# Recognizing a basic surface on a phage integrase SAM-like domain

A surface rich in lysine and arginine attracts acidic partners, but its long, flexible side chains do little to hold a partner in one orientation. A binder must also fit the exposed backbone, polar groups and nonpolar patches among the charges. This is the problem posed by the target here, a phage integrase SAM-like domain-containing protein from Niallia.

The target sequence is: MVPRLSKSETSKVSFELFVENVVLPHFKRGLKKGTYQQKKGHCRHIKRYFKGKTFQEIEQKDIADFRSYLKDLKNSHGEPLSSMFLNLVLSTLGQIYDLACEHDVVKENIAQISRGCGK

The starting design, a helical minibinder of 75 residues, is: MREEVKQKLINGFEDYMLEDLIDYLNDDEEESEEDDEDFMDALGVYFPEVKNLVSAEEFKEISKEVFKYFREKYQ

Co-folded model of the target and the binder:
């Protein structure tokens, strides 16, 4: 039997594999098929940006940089992506970190600290 | 107005959910009309006002045409 990672080992958890093996199955169980596909698309953008990173390597600055990266993306028609899309991708990133907290992969949700720090 | 809405939905899928749509369309045996409607509802979050440009009945028919268009293009 293999126990879950200890709190001291959070730095060794691959971001991409956690999304693939924990987050996406979680969404699939809880969402209608179309909504799941939308979340999967959000996760595709997020996984591409954080490819090769562990959760320890991702800091709050990197979350802010990801937001800027999304703002600079263009769609297939050369136009900026809508702010609603950007906000929903960032919301999905927050959900990823909520699950990471629940699985003791991180100690706090750094994707939402600036929005809810101090309760 | 009908054709503007149809084109806006086609462009919306291409802009925001194309890879997801292609994956969905190639997942055979599991796509009902209810699944298509749910997928369109997910896209519609990015353009909530588009539903109001036509009647609910027209939107439903346009949505079916949009999925037919993509099925013919990508299957």
């Amino acid at each position: 039997m293999v126990p879950r990672l200890s709190k001291s080992e959070t730095s060794k958890v691959s971001f991409e594999l956690f999304v693939e093996n924990v987050v996406l199955p979680h969404f699939k169980r809880g969402l209608k098929k179309g909504t799941y596909q939308q979340k999967k698309g959000h996760c595709r953008h997020i996984k591409r940006y954080f490819k090769g990173k562990t959760f320890q390597e991702i800091e709050q600055k990197d979350i802010a940089d990801f937001r800027s990266y999304l703002k600079d993306l263009k769609n297939s028609h050369g136009e900026p992506l809508s702010s609603m899309f950007l906000n929903l991708v960032l919301s999905t990133l927050g959900q990823i970190y909520d699950l990471a907290c629940e699985h003791d992969v991180v100690k706090e949700n750094i994707a939402q600290i600036s929005r809810g720090c101090g309760k | 107005m009908r054709e503007e809405v149809k084109q806006k939905l086609i462009n919306g899928f291409e802009d925001y959910m194309l890879e997801d749509l292609i994956d969905y369309l190639n997942d055979d045996e599991e796509e009902s009309e209810e699944d298509d409607e749910d997928f369109m509802d997910a896209l519609g979050v990015y353009f909530p006002e588009v539903k109001n440009l036509v009647s609910a009945e027209e939107f439903k028919e346009i949505s079916k045409e949009v999925f037919k268009y993509f099925r013919e293009k990508y299957q």

Nothing here has been measured, and both structures and outcomes come from computational prediction.

The binder's first helix runs from a target loop bearing Asn75 and His77 past the target's Arg44 and Gln37. Its second helix lies against the target's Lys32 to Gln38. Each helix also sets a tyrosine against a nonpolar patch formed by the target's Leu81, Met84, Phe85 and Leu88. Every mutant is made from the running best, initially the starting design, and compared with it.

## The polar contacts of the two helices

The first mutant has asparagine in place of Asp15 and lysine in place of Glu19, both on the binder's first helix. Asp15 hydrogen-bonds to the target's Asn75, Ser76 and His77, while Glu19 forms salt bridges with its Arg44 and Arg48. If tested, this mutant is predicted to come out far behind the running best. No reliable bound arrangement emerges. Removing two negative charges and adding a positive one probably suits this basic surface poorly, though the blame cannot be divided between the mutations.

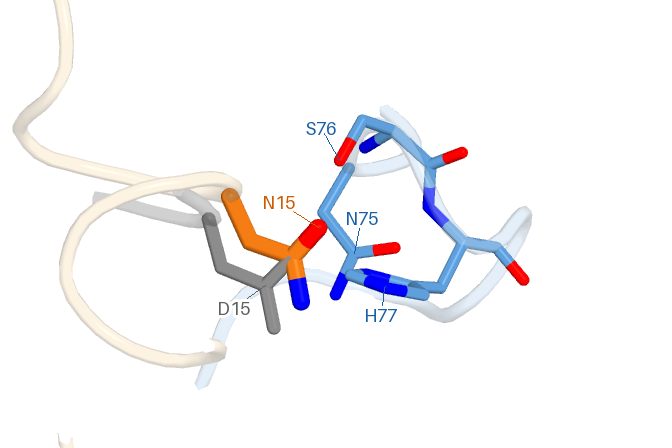
Asparagine in place of binder Asp15 is laid onto the earlier pose near target Asn75, Ser76 and His77, with the old side chain gray, the new one orange and target residues blue. Dashes in these pictures mark polar contacts in a single prediction; only those that persist from model to model count as bonds in the text.

On the binder's second helix, glutamine goes in place of Val45, which only grazes the target's Gln38, Met84 and Leu88. The computed verdict is beneficial, and this mutant becomes the running best. Gln45 hydrogen-bonds to the target's Gln38 and rests against Leu88, suggesting that the longer, amide-tipped side chain satisfies a polar partner that valine cannot. The binder's Tyr46 gains a backbone hydrogen bond with target Ser82 and leaves Met84, while binder Asp15 loses its bond to target His77.

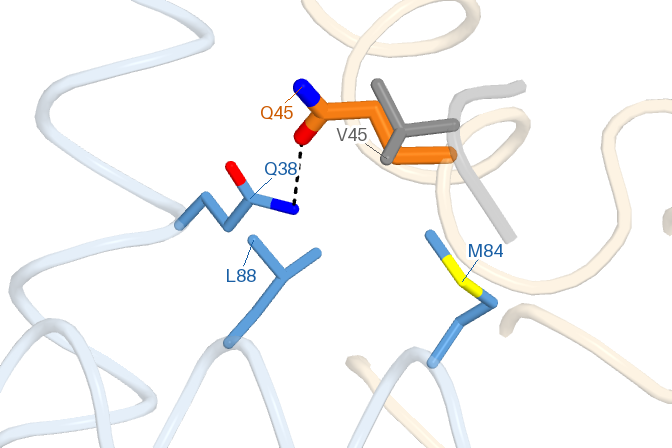
Glutamine in place of binder Val45 is shown with target Gln38, Met84 and Leu88.

## The tyrosines and the flanking carboxylates

The next binder carries leucine in place of Tyr24 and glutamate in place of Tyr46. Tyr24 merely brushes the target's Lys33 and Gln37, whereas Tyr46 hydrogen-bonds to the target's Gln38 and His42 and lies against Phe85 and Leu88. Predicted affinity stands far below that of the running best, and the binder cannot be placed with confidence. A carboxylate is probably a poor substitute for a ring beside nonpolar residues, although the change at position 24 may contribute.

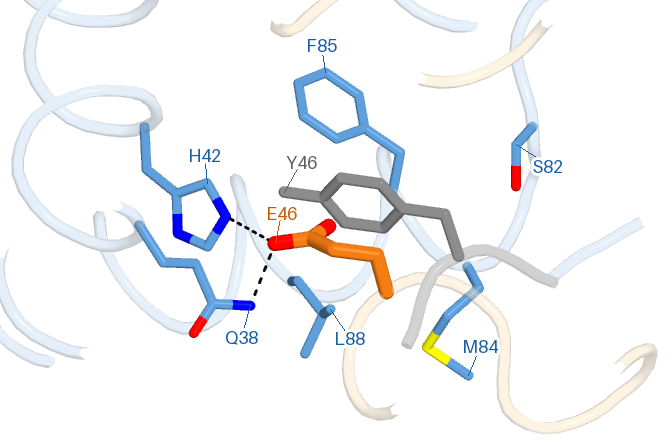
Glutamate in place of binder Tyr46 is shown with target Gln38, His42, Ser82, Met84, Phe85 and Leu88.

Leucine in place of Tyr16 alters the binder's other ring at this patch, which lies against the target's Leu81, Ser82 and Phe85 and hydrogen-bonds to the Ser82 backbone. Modeling suggests that the binder retains about the same affinity, and the mutation is not carried forward. Leucine keeps the contacts with Leu81 and Phe85 but lacks the hydrogen bond. New interactions elsewhere may compensate: the binder's Asp27 and Glu31 pair with target Lys33, and its Asp38 gains a hydrogen bond to target Thr35.

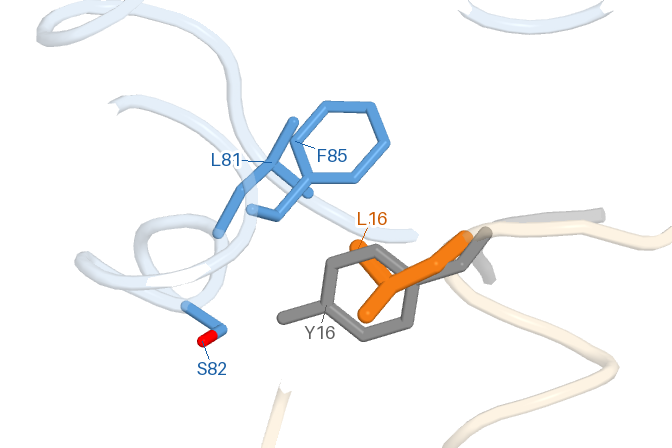
Leucine in place of binder Tyr16 is shown with target Leu81, Ser82 and Phe85.

On the second helix, tyrosine goes in place of the binder's Asp38, which touches target Lys32 and hydrogen-bonds to the backbone of Gly34 and Thr35. In a test, this mutant would be expected to finish far behind the running best. The prediction yields no convincing complex. The first turn of a helix exposes backbone NH groups that welcome a carboxylate, and a bulky neutral ring probably cannot cap the target helix in that way.

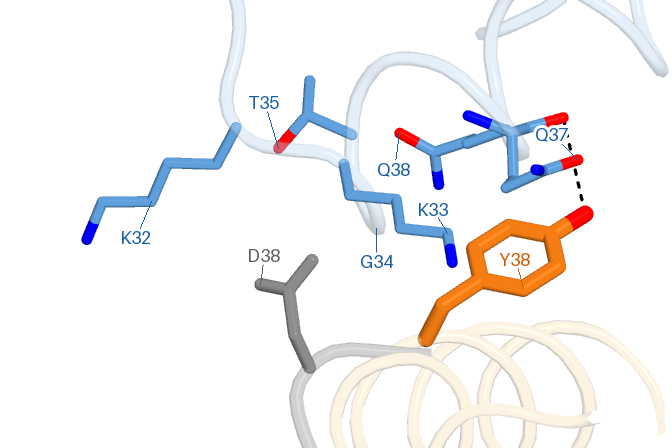
Tyrosine in place of binder Asp38 is shown with target Lys32 through Thr35, Gln37 and Gln38.

Phenylalanine in place of the binder's Tyr16 keeps the ring that meets target Leu81 and Phe85 and removes the hydroxyl available to the Ser82 backbone. The predicted verdict is strongly detrimental, with no dependable binding geometry. The missing hydroxyl is a tempting explanation, but leucine lacks it too and is tolerated. The contacts do not explain the difference.

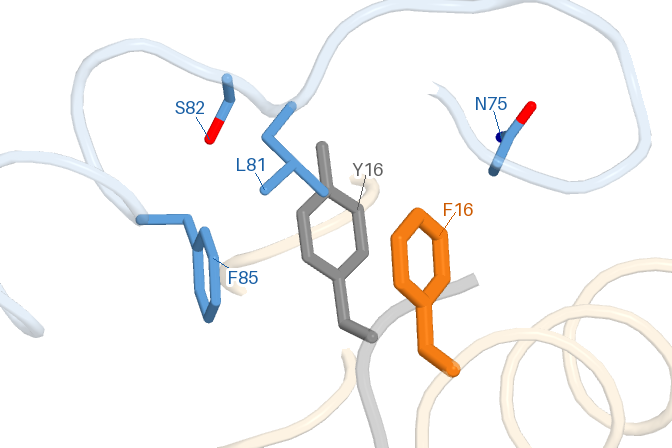
Phenylalanine in place of binder Tyr16 is shown with target Asn75, Leu81, Ser82 and Phe85.

Glutamate in place of Asp15 lengthens a binder side chain that touches and hydrogen-bonds to the target's Asn75. Computed affinity stands about level with that of the running best, so aspartate stays. Glutamate still touches Asn75 but loses the hydrogen bond, while binder Glu29 gains a salt bridge to target Lys33. That hydrogen bond therefore seems dispensable, at least when the charge is kept.

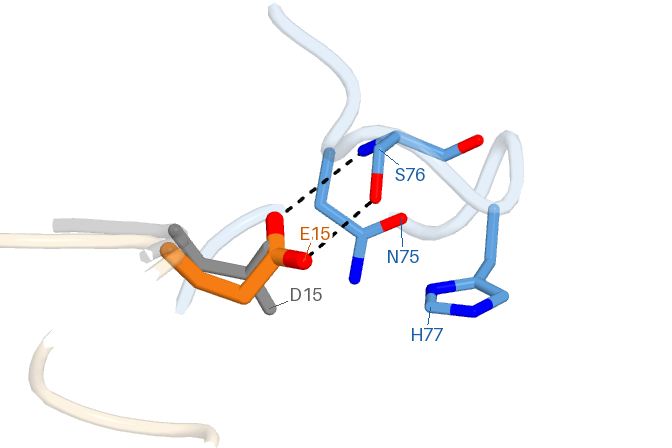
Glutamate in place of binder Asp15 is shown with target Asn75, Ser76 and His77.

## Along the target's basic helix

Tryptophan goes in place of the binder's Asp35, which leans against target Lys33. Modeling suggests that the binder loses affinity, and the mutation is dropped. Tryptophan also contacts Lys33, but binder Tyr46 loses its backbone hydrogen bond with target Ser82. An acid may suit the neighboring lysine better than a large neutral ring does.

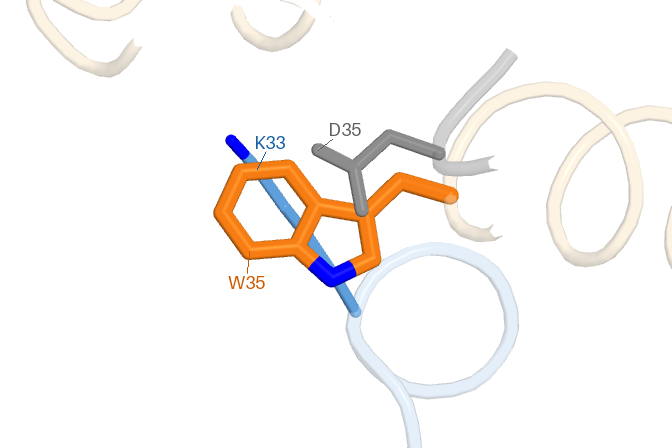
Tryptophan in place of binder Asp35 is shown with target Lys33.

Another mutant combines glutamate in place of Asp38 with isoleucine in place of Phe39. The binder's aspartate touches target Lys32 and caps the backbone at Gly34 and Thr35, while its phenylalanine covers target Gly34 and Gln37. If tested, this pair is predicted to come out ahead, and both mutations join the running best. Glu38 retains the Lys32 contact, though the backbone bonds are absent in this model, and Ile39 covers the same residues as the ring did.

Elsewhere, binder Met17 gains a contact with target Gln37, and binder Asp23 and Glu29 form salt bridges with target Lys40 and Lys33, respectively. Keeping the charge while trimming its nonpolar neighbor may let the helices settle more favorably, but neither mutation can be credited alone.

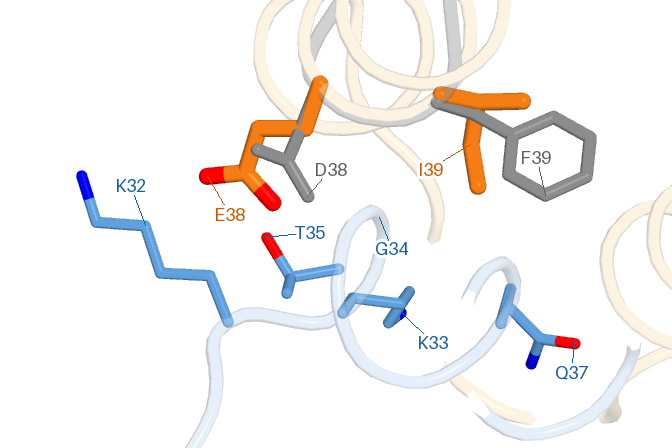
Glutamate and isoleucine in place of binder Asp38 and Phe39 are shown with target Lys32 through Thr35 and Gln37.

Glycine in place of Asp20 removes a side chain from the binder's first helix that touches target Gln37 and forms a salt bridge with Arg44. The computed verdict is beneficial, making this the running best. Gly20 only skims the target's Gln37 and Lys40. The binder's Glu19 leaves target Arg44 and Arg48 to pair with Lys40, and binder Ala42 gains a contact with target Gly34. Although glycine usually destabilizes a helix, the space it frees may allow a fit worth more than the lost salt bridges.

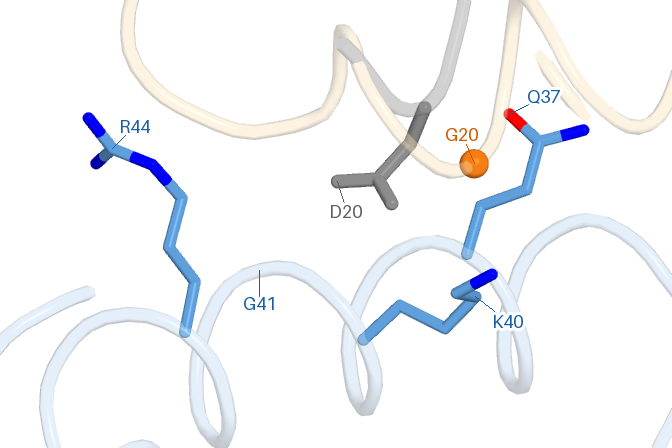
Glycine in place of binder Asp20 is shown with target Gln37, Lys40, Gly41 and Arg44.

Isoleucine goes in place of the binder's Ala42, which sits against target Gly34 and Gln38 and makes a backbone hydrogen bond with the latter. Predicted affinity stands far below that of the running best. Isoleucine touches the same residues, but the hydrogen bond disappears. Binder Met17 also loses target Gln37 and Gln38, and binder Glu19 loses target Lys40. New hydrogen bonds from the binder's Asp15 and Tyr46 do not make up for this. The branched side chain probably wedges apart helices that a methyl group allows to meet.

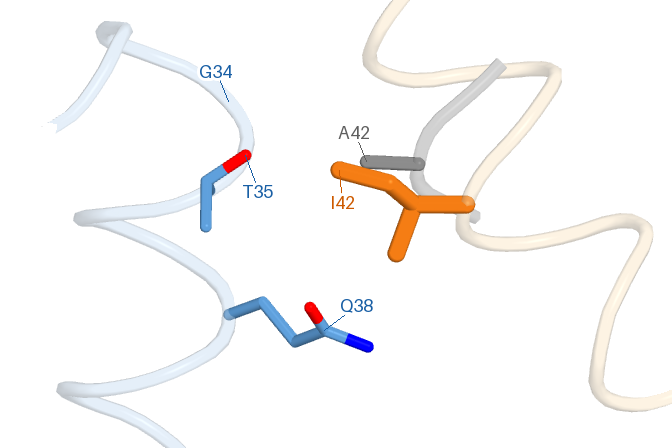
Isoleucine in place of binder Ala42 is shown with target Gly34, Thr35 and Gln38.

Methionine in place of Tyr16 now accompanies isoleucine in place of Ala42. These binder positions meet the target's Leu81, Ser82 and Phe85, and its Gly34 and Gln38, respectively. Modeling suggests a large loss of affinity and finds no trustworthy placement. Since Ile42 is already damaging alone, the result says little about methionine.

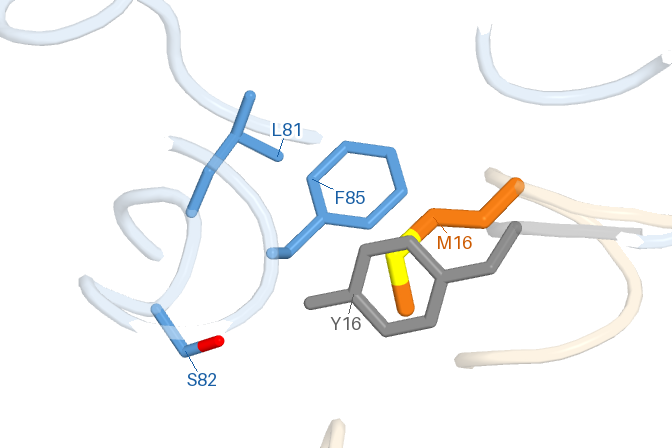
Methionine in place of binder Tyr16 is shown with target Leu81, Ser82 and Phe85.

## The binder's loop and the packed center

The next mutant has phenylalanine in place of Glu31, in the binder's loop, and lysine in place of Asn52, on its third helix. Neither original residue keeps a steady contact with the target. If tested, the mutant is expected to fall far behind the running best. The new residues make no lasting contact either, but binder Glu38 loses a hydrogen bond to the target's Gly34 backbone that is present in the running best. Both mutations make the binder less negative, which may weaken its attraction to the site.

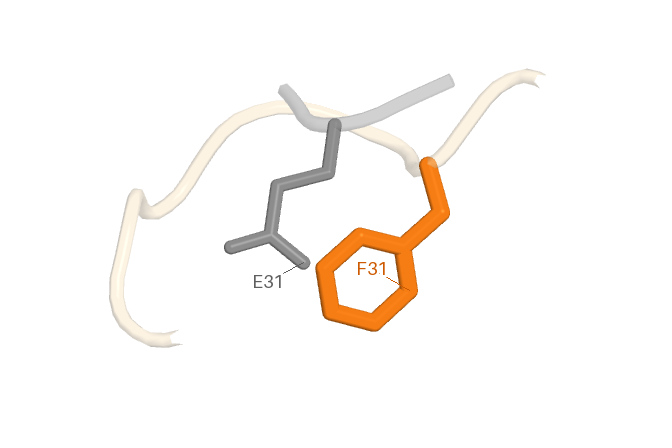
Phenylalanine in place of binder Glu31 is shown, with no target residue close enough to draw.

Phenylalanine in place of Glu31 is then paired with isoleucine in place of Ala42. The binder's glutamate has no steady partner, while its alanine nestles against target Gly34 and Gln38. The predicted verdict is strongly detrimental, and the binder's position becomes uncertain. Crowding at position 42 could suffice, so the loop's share cannot be read from this pair.

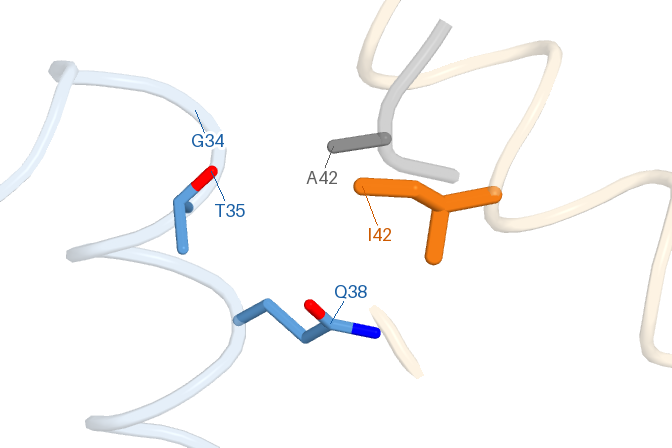
Isoleucine in place of binder Ala42 appears beside target Gly34, Thr35 and Gln38.

Phenylalanine in place of Glu31, taken alone, changes only the binder's loop, at a position with no persistent target contact. Computed affinity stands far below that of the running best. The ring finds no steady partner, yet binder Glu19 loses its salt bridge to target Lys40, and binder Glu38 its bond to the target's Gly34 backbone. This mutation is thus enough for a large predicted loss without Lys52 or Ile42. Direct contacts do not explain it, but reduced negative charge or an altered loop shape might.

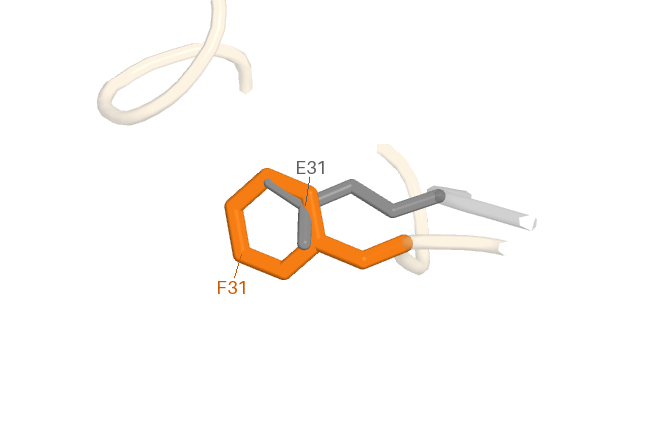
Phenylalanine in place of binder Glu31 appears without target residues, none being near enough to draw.

Leucine in place of Met17 is combined with isoleucine in place of Ala42. The binder's methionine lies along target Gln37 and Gln38, and its alanine meets Gly34 and Gln38. Modeling suggests that the binder loses much of its affinity, with no well-defined complex. Ile42 again offers a likely cause, leaving leucine's own effect unknown.

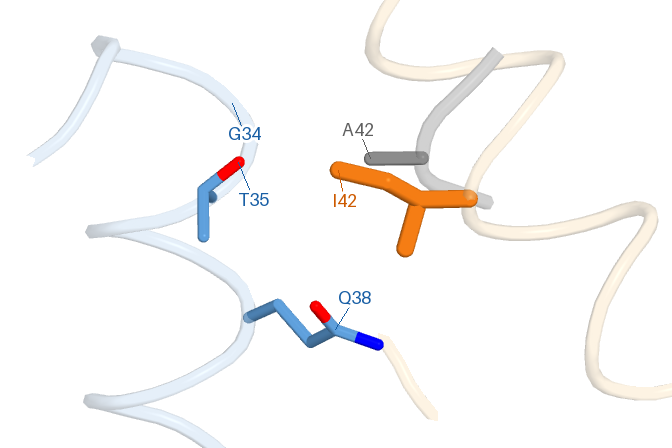
Isoleucine in place of binder Ala42 is drawn with target Gly34, Thr35 and Gln38.

Methionine in place of Tyr16, on its own, substitutes a flexible chain for the binder ring that touches target Leu81, Ser82 and Phe85 and bonds to the Ser82 backbone. If tested, it is predicted to come out far behind the running best. Methionine keeps only the Phe85 contact, while binder Asp15 now touches target Leu81. The binder's Asn11, Glu19 and Glu38 lose interactions with the target's His77, Lys40 and Gly34, respectively. Together with the leucine and phenylalanine results, obtained on an earlier running best, this suggests that exact shape matters here more than nonpolar character alone.

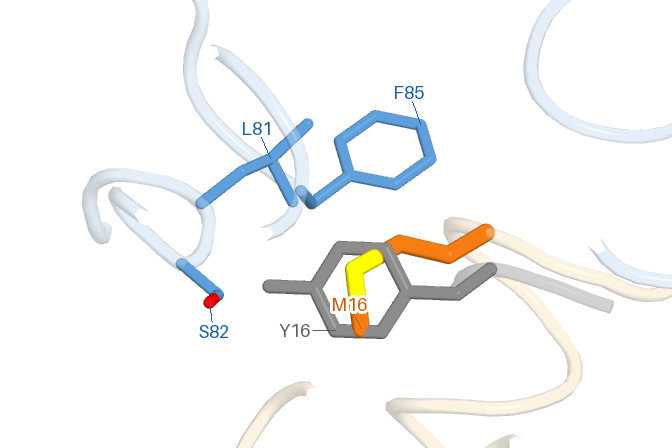
Methionine in place of binder Tyr16 appears beside target Leu81, Ser82 and Phe85.

## The interface as a whole

The best design overall carries glutamine in place of Val45, glutamate in place of Asp38, isoleucine in place of Phe39 and glycine in place of Asp20. It is predicted to bind far better than the starting design, and its interface is modeled with confidence.

Its sequence is: MREEVKQKLINGFEDYMLEGLIDYLNDDEEESEEDDEEIMDALGQYFPEVKNLVSAEEFKEISKEVFKYFREKYQ

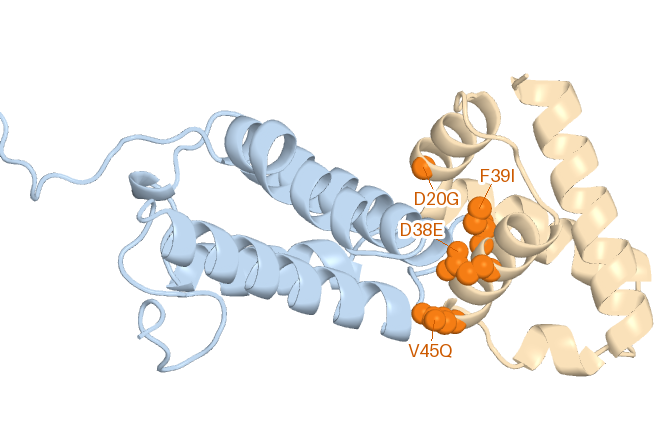
The final complex is shown with the target pale blue, the binder pale orange and the side chains that differ from the start as orange spheres.

The predictions favor an acidic binder with a closely fitting center. Binder Glu19 and Asp23 pair with target Lys40, binder Glu29 and Asp35 pair with target Lys33, and binder Glu38 meets the exposed backbone of target Gly34. Either acid serves at binder position 15, which joins Asn11 in contacting the target's loop.

At the center, the predictions favor small binder residues, Gly20 and Ala42, with Met17 and Ile39 lying along the target helix and Gln45 offering an amide to target Gln38. Ile39 is supported only in combination with Glu38. The binder's Tyr16 and Tyr46 cover the nonpolar patch while also making hydrogen bonds, and leucine is the only substitute at position 16 seen to hold level.

The predictions disfavor phenylalanine or methionine at binder position 16, branched bulk at 42, and aromatic rings in place of the acids at 31, 35 and 38. On the weaker evidence of double mutants, they also warn against a carboxylate at 46 and against giving up the negative charges at 15 and 19.